A binder for this site on a tautomerase family protein from Micrococcales must cover a chemically mixed surface, formed largely by loops, where nonpolar side chains lie among acidic groups and exposed backbone. The starting design is a 93-residue minibinder that meets this surface with its first and third helices. All structures and outcomes here are computed, not measured.

Target sequence: MPHIRVDLHESHRPRMAEISSALHASLVEGLVMPDDDLFQIFTLHAEGELVFSPTFPEAERDDIIYIQVLASHGYTPELKQQMYAAMVKNMAAIGIRQDTLLVSIVEIDGANNWHSPAKPVAA

Starting binder sequence: SPENENIYYSYLGELEYFKKMREVLLKVMIKEGASKELIKSFIEKSDAVFNSMEEVLEMVGVISVDEFRQRFSDLTKEFLQVVTDALAELKAQ

Computed backbone of the complex, before any changes:
Amino acid sequence: MPHIRVDLHESHRPRMAEISSALHASLVEGLVMPDDDLFQIFTLHAEGELVFSPTFPEAERDDIIYIQVLASHGYTPELKQQMYAAMVKNMAAIGIRQDTLLVSIVEIDGANNWHSPAKPVAA
Amino acid sequence: SPENENIYYSYLGELEYFKKMREVLLKVMIKEGASKELIKSFIEKSDAVFNSMEEVLEMVGVISVDEFRQRFSDLTKEFLQVVTDALAELKAQ
Repeated sequence: MPHIRVDLHESHRPRMAEISSALHASLVEGLVMPDDDLFQIFTLHAEGELVFSPTFPEAERDDIIYIQVLASHGYTPELKQQMYAAMVKNMAAIGIRQDTLLVSIVEIDGANNWHSPAKPVAA
Repeated sequence: SPENENIYYSYLGELEYFKKMREVLLKVMIKEGASKELIKSFIEKSDAVFNSMEEVLEMVGVISVDEFRQRFSDLTKEFLQVVTDALAELKAQ
């Protein structure tokens, strides 16, 4: 079950529900993720805490959103590209430009990704 | 042993997650009007992978941890390729 870490400027605080929904929809659409698999961490930053190039490699950004997706190893390049496309689409729909997004997938082994069930795993 | 039980239940959790993913794609395929042949093929291929995962889970404590992890990793990639292929076919119809 994937989860995301997002680092963004504190000016986004009033619209956090929209950003959360857009990113969640992007994992559902892109990675065939179950809709109730919602795990997100947002860290809001003061002015000057997010350092970025306004122009690299091909941008005109005045803001940045760093998105790390922790996901099981084995997702295909096609599924990953589908998620990136969904993020661009869903974030654009709420007024966030694609050139403000920096997305990385951090692949993890299944042994390193423990589920936390309400009951202990049976002995 | 406690180590073998932890391995078994960790990877059983992964298998159960993949079954949830299969159900998500089935709902999408039905909503998008996928052919009966595509749906049948997807169920058959995903069931085959799930059956192989269940067989490998039964080998915990019989084969080495490294061999178990490699076999389960290969099956994970196979399942996600089945998902990828089904999505490609859905888009092509």

Every mutation is in the binder, and each mutant is compared with the baseline, the best design up to that point.

The G13Y/E14Q mutant looks like a wash in predicted binding. On helix 1, Q14 trades the glutamate's hydrogen bond to target S72 for one to the target G110 backbone, which may compensate. Position 13 stays peripheral, grazing target P117 instead of H115.

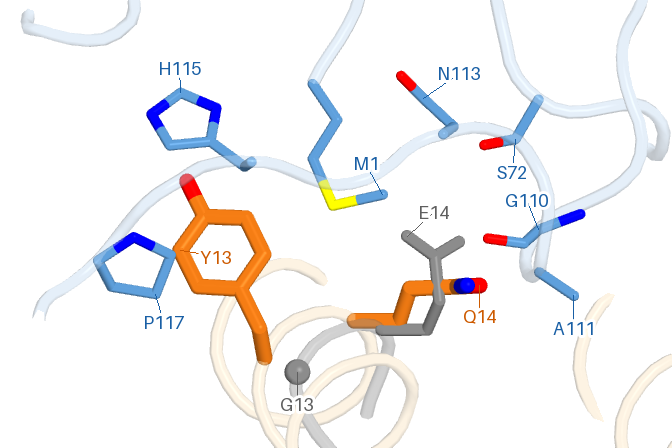
G13Y and E14Q near target S72, G110, H115 and P117, with old side chains gray, new ones orange and target residues blue. Only one of the repeated predictions is pictured each time, with dashes for its possible hydrogen bonds; the text counts only contacts that most of the models share.

With Y17F and T84Y, the binder is expected to bind far less tightly. F17, on helix 1, still rests against target M1, P2 and D37 but lacks the hydroxyl that bonded to D37. On helix 3, Y84 lies against target E78 and L79 and forfeits the threonine's hydrogen bond to target T76. Either lost bond could contribute.

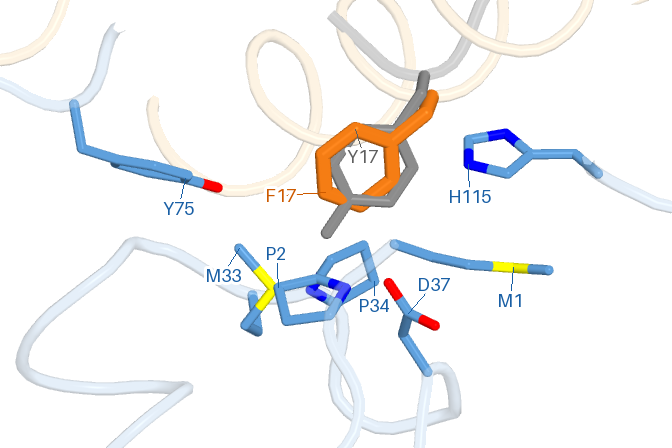
Y17F beside target M1, P2, M33 and D37.

One would expect the Y11E/K77R mutant to bind more tightly than the baseline. E11 replaces the tyrosine's hydrogen bond to target D109 with one to the target A111 backbone, which binder S10 now also engages. R77, on helix 3, settles against target H73, which the lysine only brushed. These gains apparently outweigh placing E11 near the like-charged D109. Both mutations are carried forward.

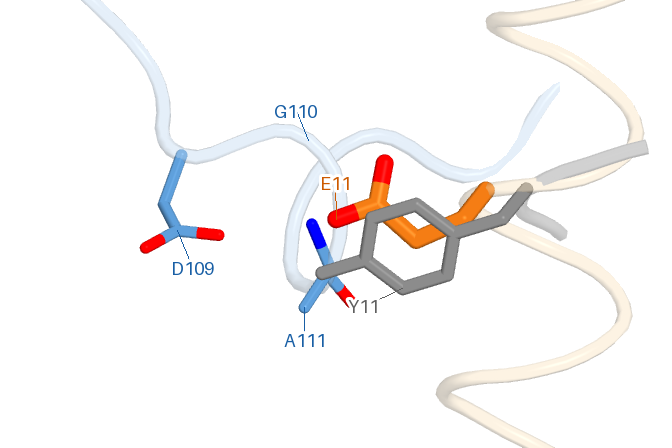
Y11E beside target D109, G110 and A111.

Once S10N and L80I are made, the binder is predicted to grip the target more loosely. N10 loses the serine's hydrogen bond to the target A111 backbone, and binder E11 loses its own. The β-branched I80 only skims target G74 and Y75, where leucine fitted closely. A new salt bridge from binder K20 to target D36 seems insufficient compensation.

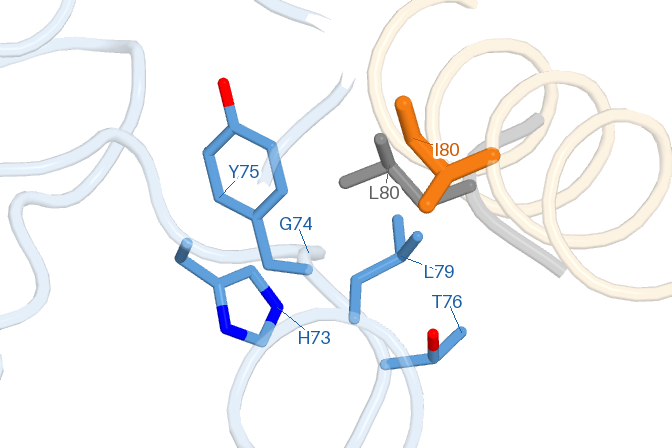
L80I near target G74, Y75, T76 and L79.

The G13H/T84I mutant looks like a large step backward in the predictions. Its placement on the target is uncertain, so the new contacts cannot be described. Isoleucine cannot reproduce the hydrogen bond from T84 to target T76, a plausible cause, although H13 may also contribute.

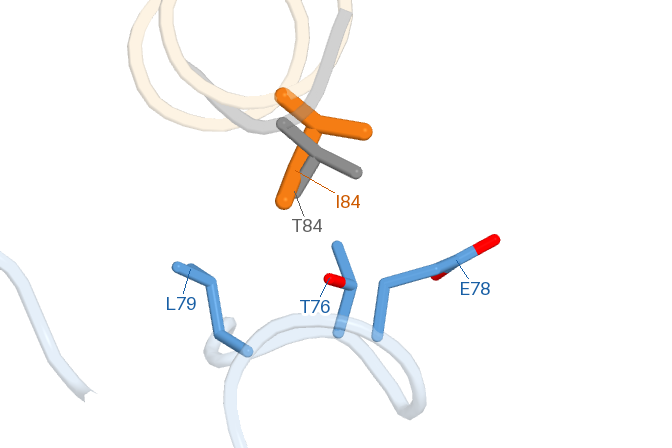
T84I with target T76, E78 and L79.

With R77T and Q81R, the binder is expected to bind about as tightly as before. The short T77 gives up close contact with target H73. R81, on helix 3, lies against target T76, which glutamine scarcely reached, and forms a salt bridge with target E78. Loss and gain may cancel.

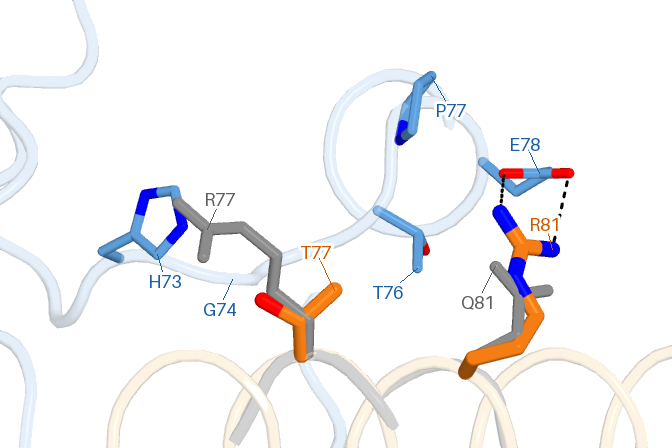
R77T and Q81R near target H73, T76 and E78.

One would expect the L80M/Q81R mutant to bind more tightly. R81 again pairs with target E78, this time with R77 retained. M80 covers target G74 and Y75 as leucine did, and its flexible, unbranched chain may fit them better. The two contributions are not separated, and both mutations join the baseline.

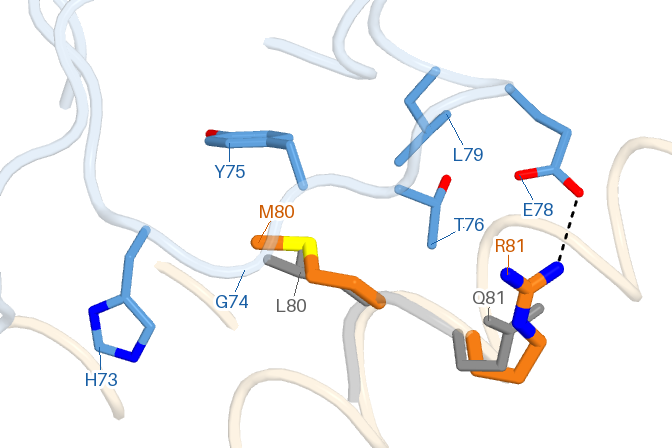
L80M and Q81R beside target G74, Y75, T76 and E78.

Once K20R and V24A are made on helix 1, the predicted grip is essentially unchanged. R20, like the lysine, hardly reaches target P34. The smaller A24 keeps contact with P34 but releases target V32, where binder L25 steps in, perhaps preserving the nonpolar cover.

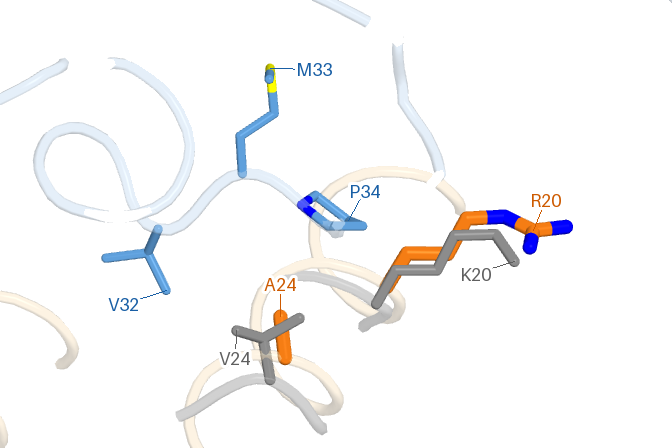
K20R and V24A near target V32, M33 and P34.

The S10T/L25F mutant looks like a step backward in predicted binding. F25 makes fuller contact with target V32 than leucine did, but T10 loses the serine's contact with target A111. Binder E11 also leaves target G110, and binder K91 loses its hydrogen bond to target Q82. As with asparagine, position 10 may have little room for added bulk.

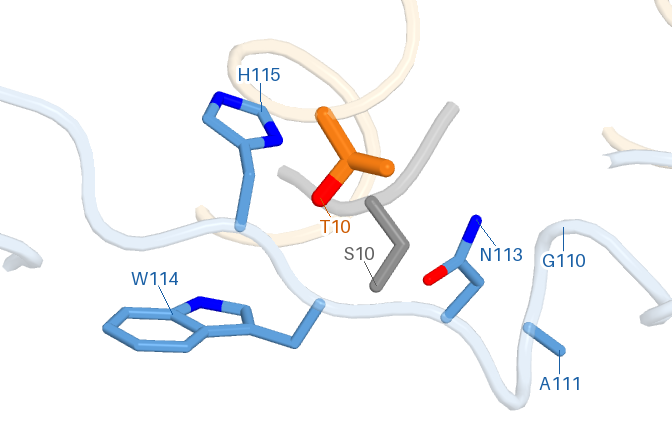
S10T near target G110, A111 and H115.

With E11Q and R69Y, the binder is expected to bind just as tightly. Q11 loses the bond to the target A111 backbone but removes a negative charge near target D109. On helix 3, Y69 gives up the arginine's salt bridge to D109 and lies over target G110 and A111. Less repulsion and new packing may balance the lost polar contacts.

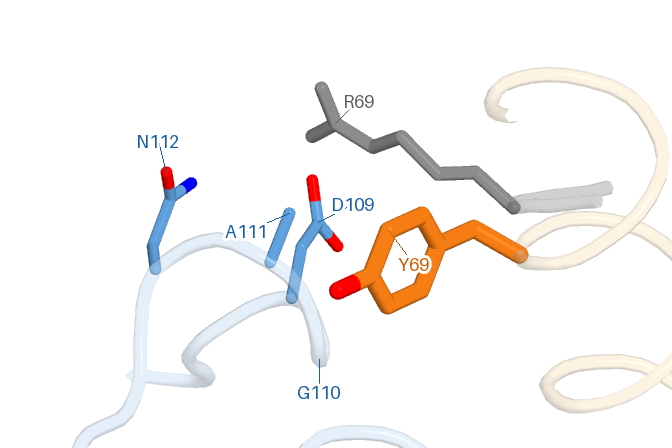
R69Y beside target D109, G110 and A111.

One would expect the I7F/Y17F mutant to bind more weakly. F7, on helix 1, presses against target A111, which isoleucine only grazed. F17 stays against target M1, P2 and P34 but again cannot bond to target D37. A second decline involving Y17F suggests that the hydroxyl matters.

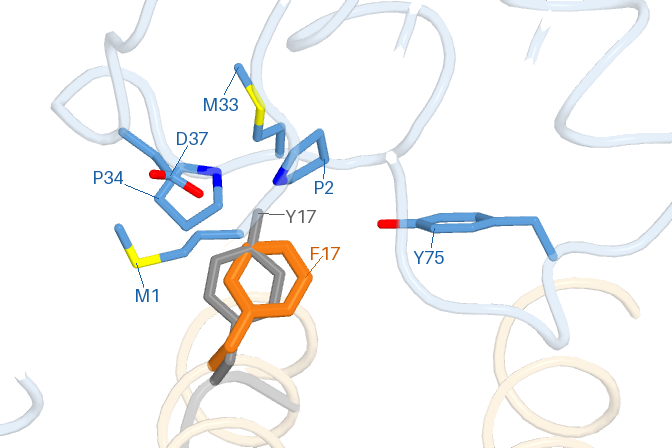
Y17F with target M1, P2, P34 and D37.

Once G13Y and V83I are made, the modelled grip stays about the same. Y13 rests on target H115, which glycine barely approached, and I83, on helix 3, exchanges a faint contact with target V32 for a closer one with target L79. The added contact brings no evident benefit.

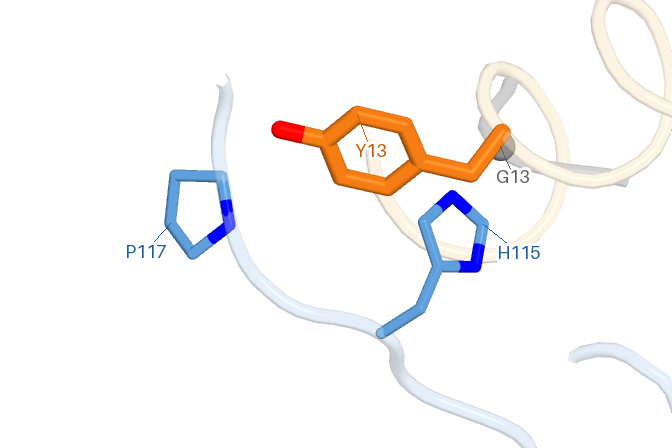
G13Y near target H115 and P117.

The R69E/S73H mutant looks like a wash in the predictions. E69 loses the salt bridge to target D109 while still touching target A111. The new histidine on helix 3 keeps the serine's hydrogen bond to the target's own H73 and also packs against it. That may offset the loss, or the salt bridge may contribute little.

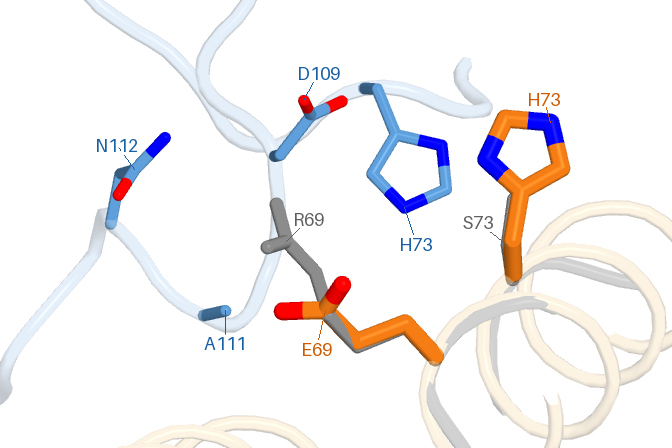
R69E and S73H near target H73, D109 and A111.

With I7V and Y17P, the binder is expected to bind much less tightly. Neither new residue keeps a stable contact with the target. The isoleucine was marginal, but the tyrosine covered target M1, P2 and P34 and bonded to D37, so its removal is the likelier cause. Proline may also distort helix 1.

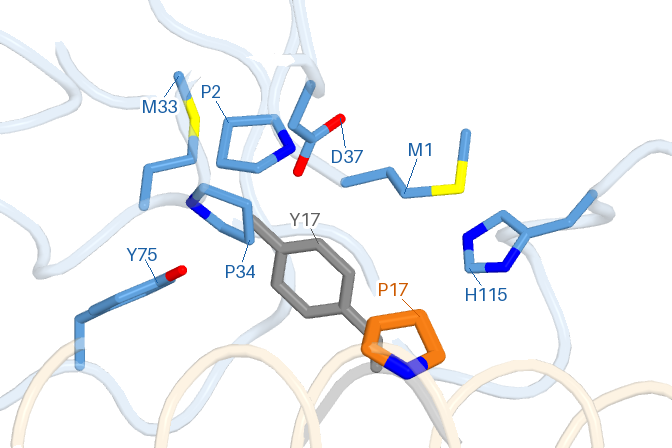
Y17P with target M1, P2, P34 and D37.

One would expect the E11L/E14W mutant to bind more weakly. L11 touches target A111 but cannot hydrogen bond to its backbone. W14 lies against target M1, S72 and G110 and bonds to the G110 backbone, but abandons the glutamate's bonds to target S72, N113 and H115. Hydrophobic bulk appears a poor substitute for this polar network.

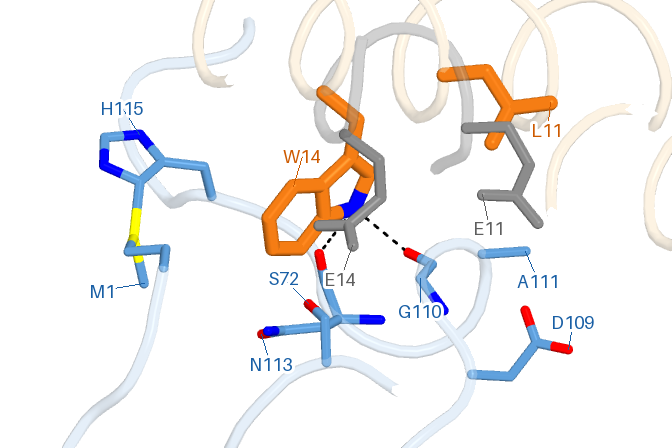
E11L and E14W near target M1, S72, G110, A111, N113 and H115.

Once E11Y and M80N are made, the binder is predicted to hold the target more loosely. Y11 regains its hydrogen bond to target D109 in place of the A111 backbone bond. N80 bonds to the target G74 backbone but offers less nonpolar surface than methionine to G74 and Y75. Binder E14 also loses its bonds to target N113 and H115, so the cause may be distributed.

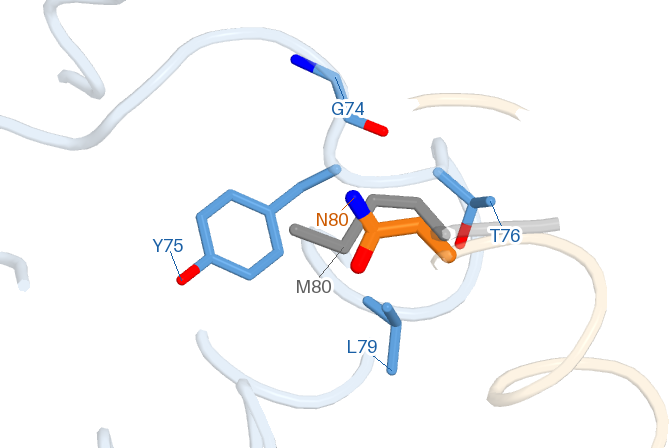
M80N beside target G74, Y75 and L79.

The R77K/M80L mutant, which restores two starting residues, looks like a step backward in predicted binding. K77 hydrogen bonds to target H73, which arginine only brushes in this baseline, and L80 covers target G74 and Y75 as methionine does. These contacts do not explain the decline, though binder S73 loses its bond to target H73, and binder E14 its bond to target H115.

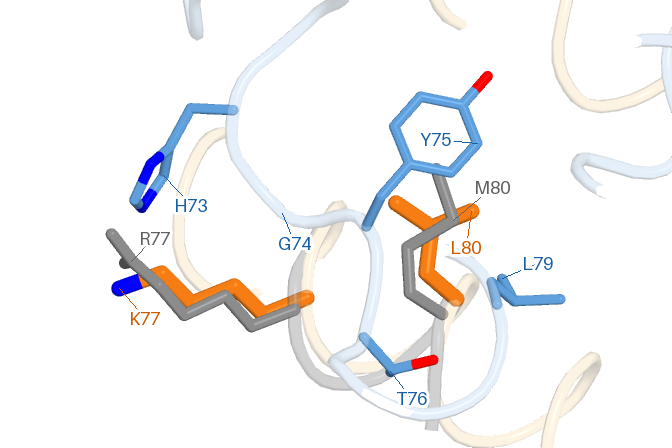
R77K and M80L near target H73, G74 and Y75.

With G13Y and E14Q, now on the updated baseline, the binder is expected to bind about as tightly. Q14 keeps the bond to target S72 but loses those to N113 and H115, and binder E11 loses its bond to the target A111 backbone. Y13 lies against target H115, possibly making up the difference.

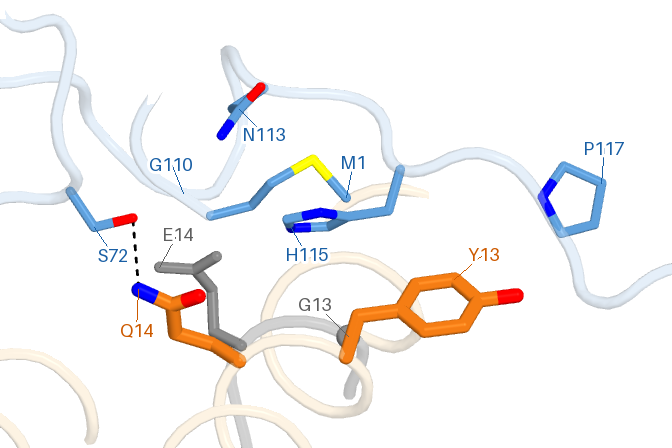
G13Y and E14Q beside target S72, N113 and H115.

The best design overall carries Y11E, K77R, L80M and Q81R. It is predicted to bind far more tightly than the starting design, and its interface is modelled with confidence.

Final binder sequence: SPENENIYYSELGELEYFKKMREVLLKVMIKEGASKELIKSFIEKSDAVFNSMEEVLEMVGVISVDEFRQRFSDLTREFMRVVTDALAELKAQ

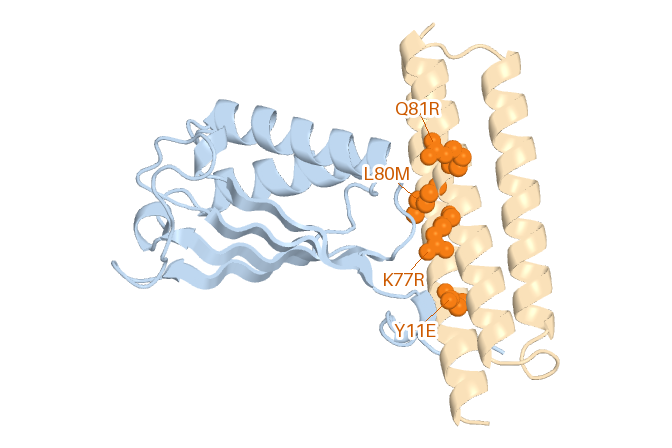
The final complex, with the target pale blue, the binder pale orange and side chains that differ from the start as orange spheres.

Because mutations come in pairs, the preferences at single positions are inferences. On helix 1, the predictions favor tyrosine at 17, with its ring against target M1, P2 and P34 and its hydroxyl bonded to D37. They favor a small serine at 10 and polar residues at 11 and 14, facing target S72 and the stretch from G110 to H115. The best design uses glutamate at both 11 and 14, although glutamine is tolerated in the pairs tried.

On helix 3, the predictions favor threonine at 84 to bond with target T76, a flexible nonpolar methionine at 80 over target G74 and Y75, and arginine at 81 opposite target E78. Arginine at 77 is retained, with a less clear role, while the salt bridge from R69 to target D109 appears replaceable. Extra bulk at 13 or 83 brings no predicted gain. The changes to avoid are removing the hydroxyl at 17, replacing T84 with a larger hydrophobic residue, enlarging S10, putting hydrophobic bulk at 11 and 14, and placing a β-branched or short polar side chain at 80.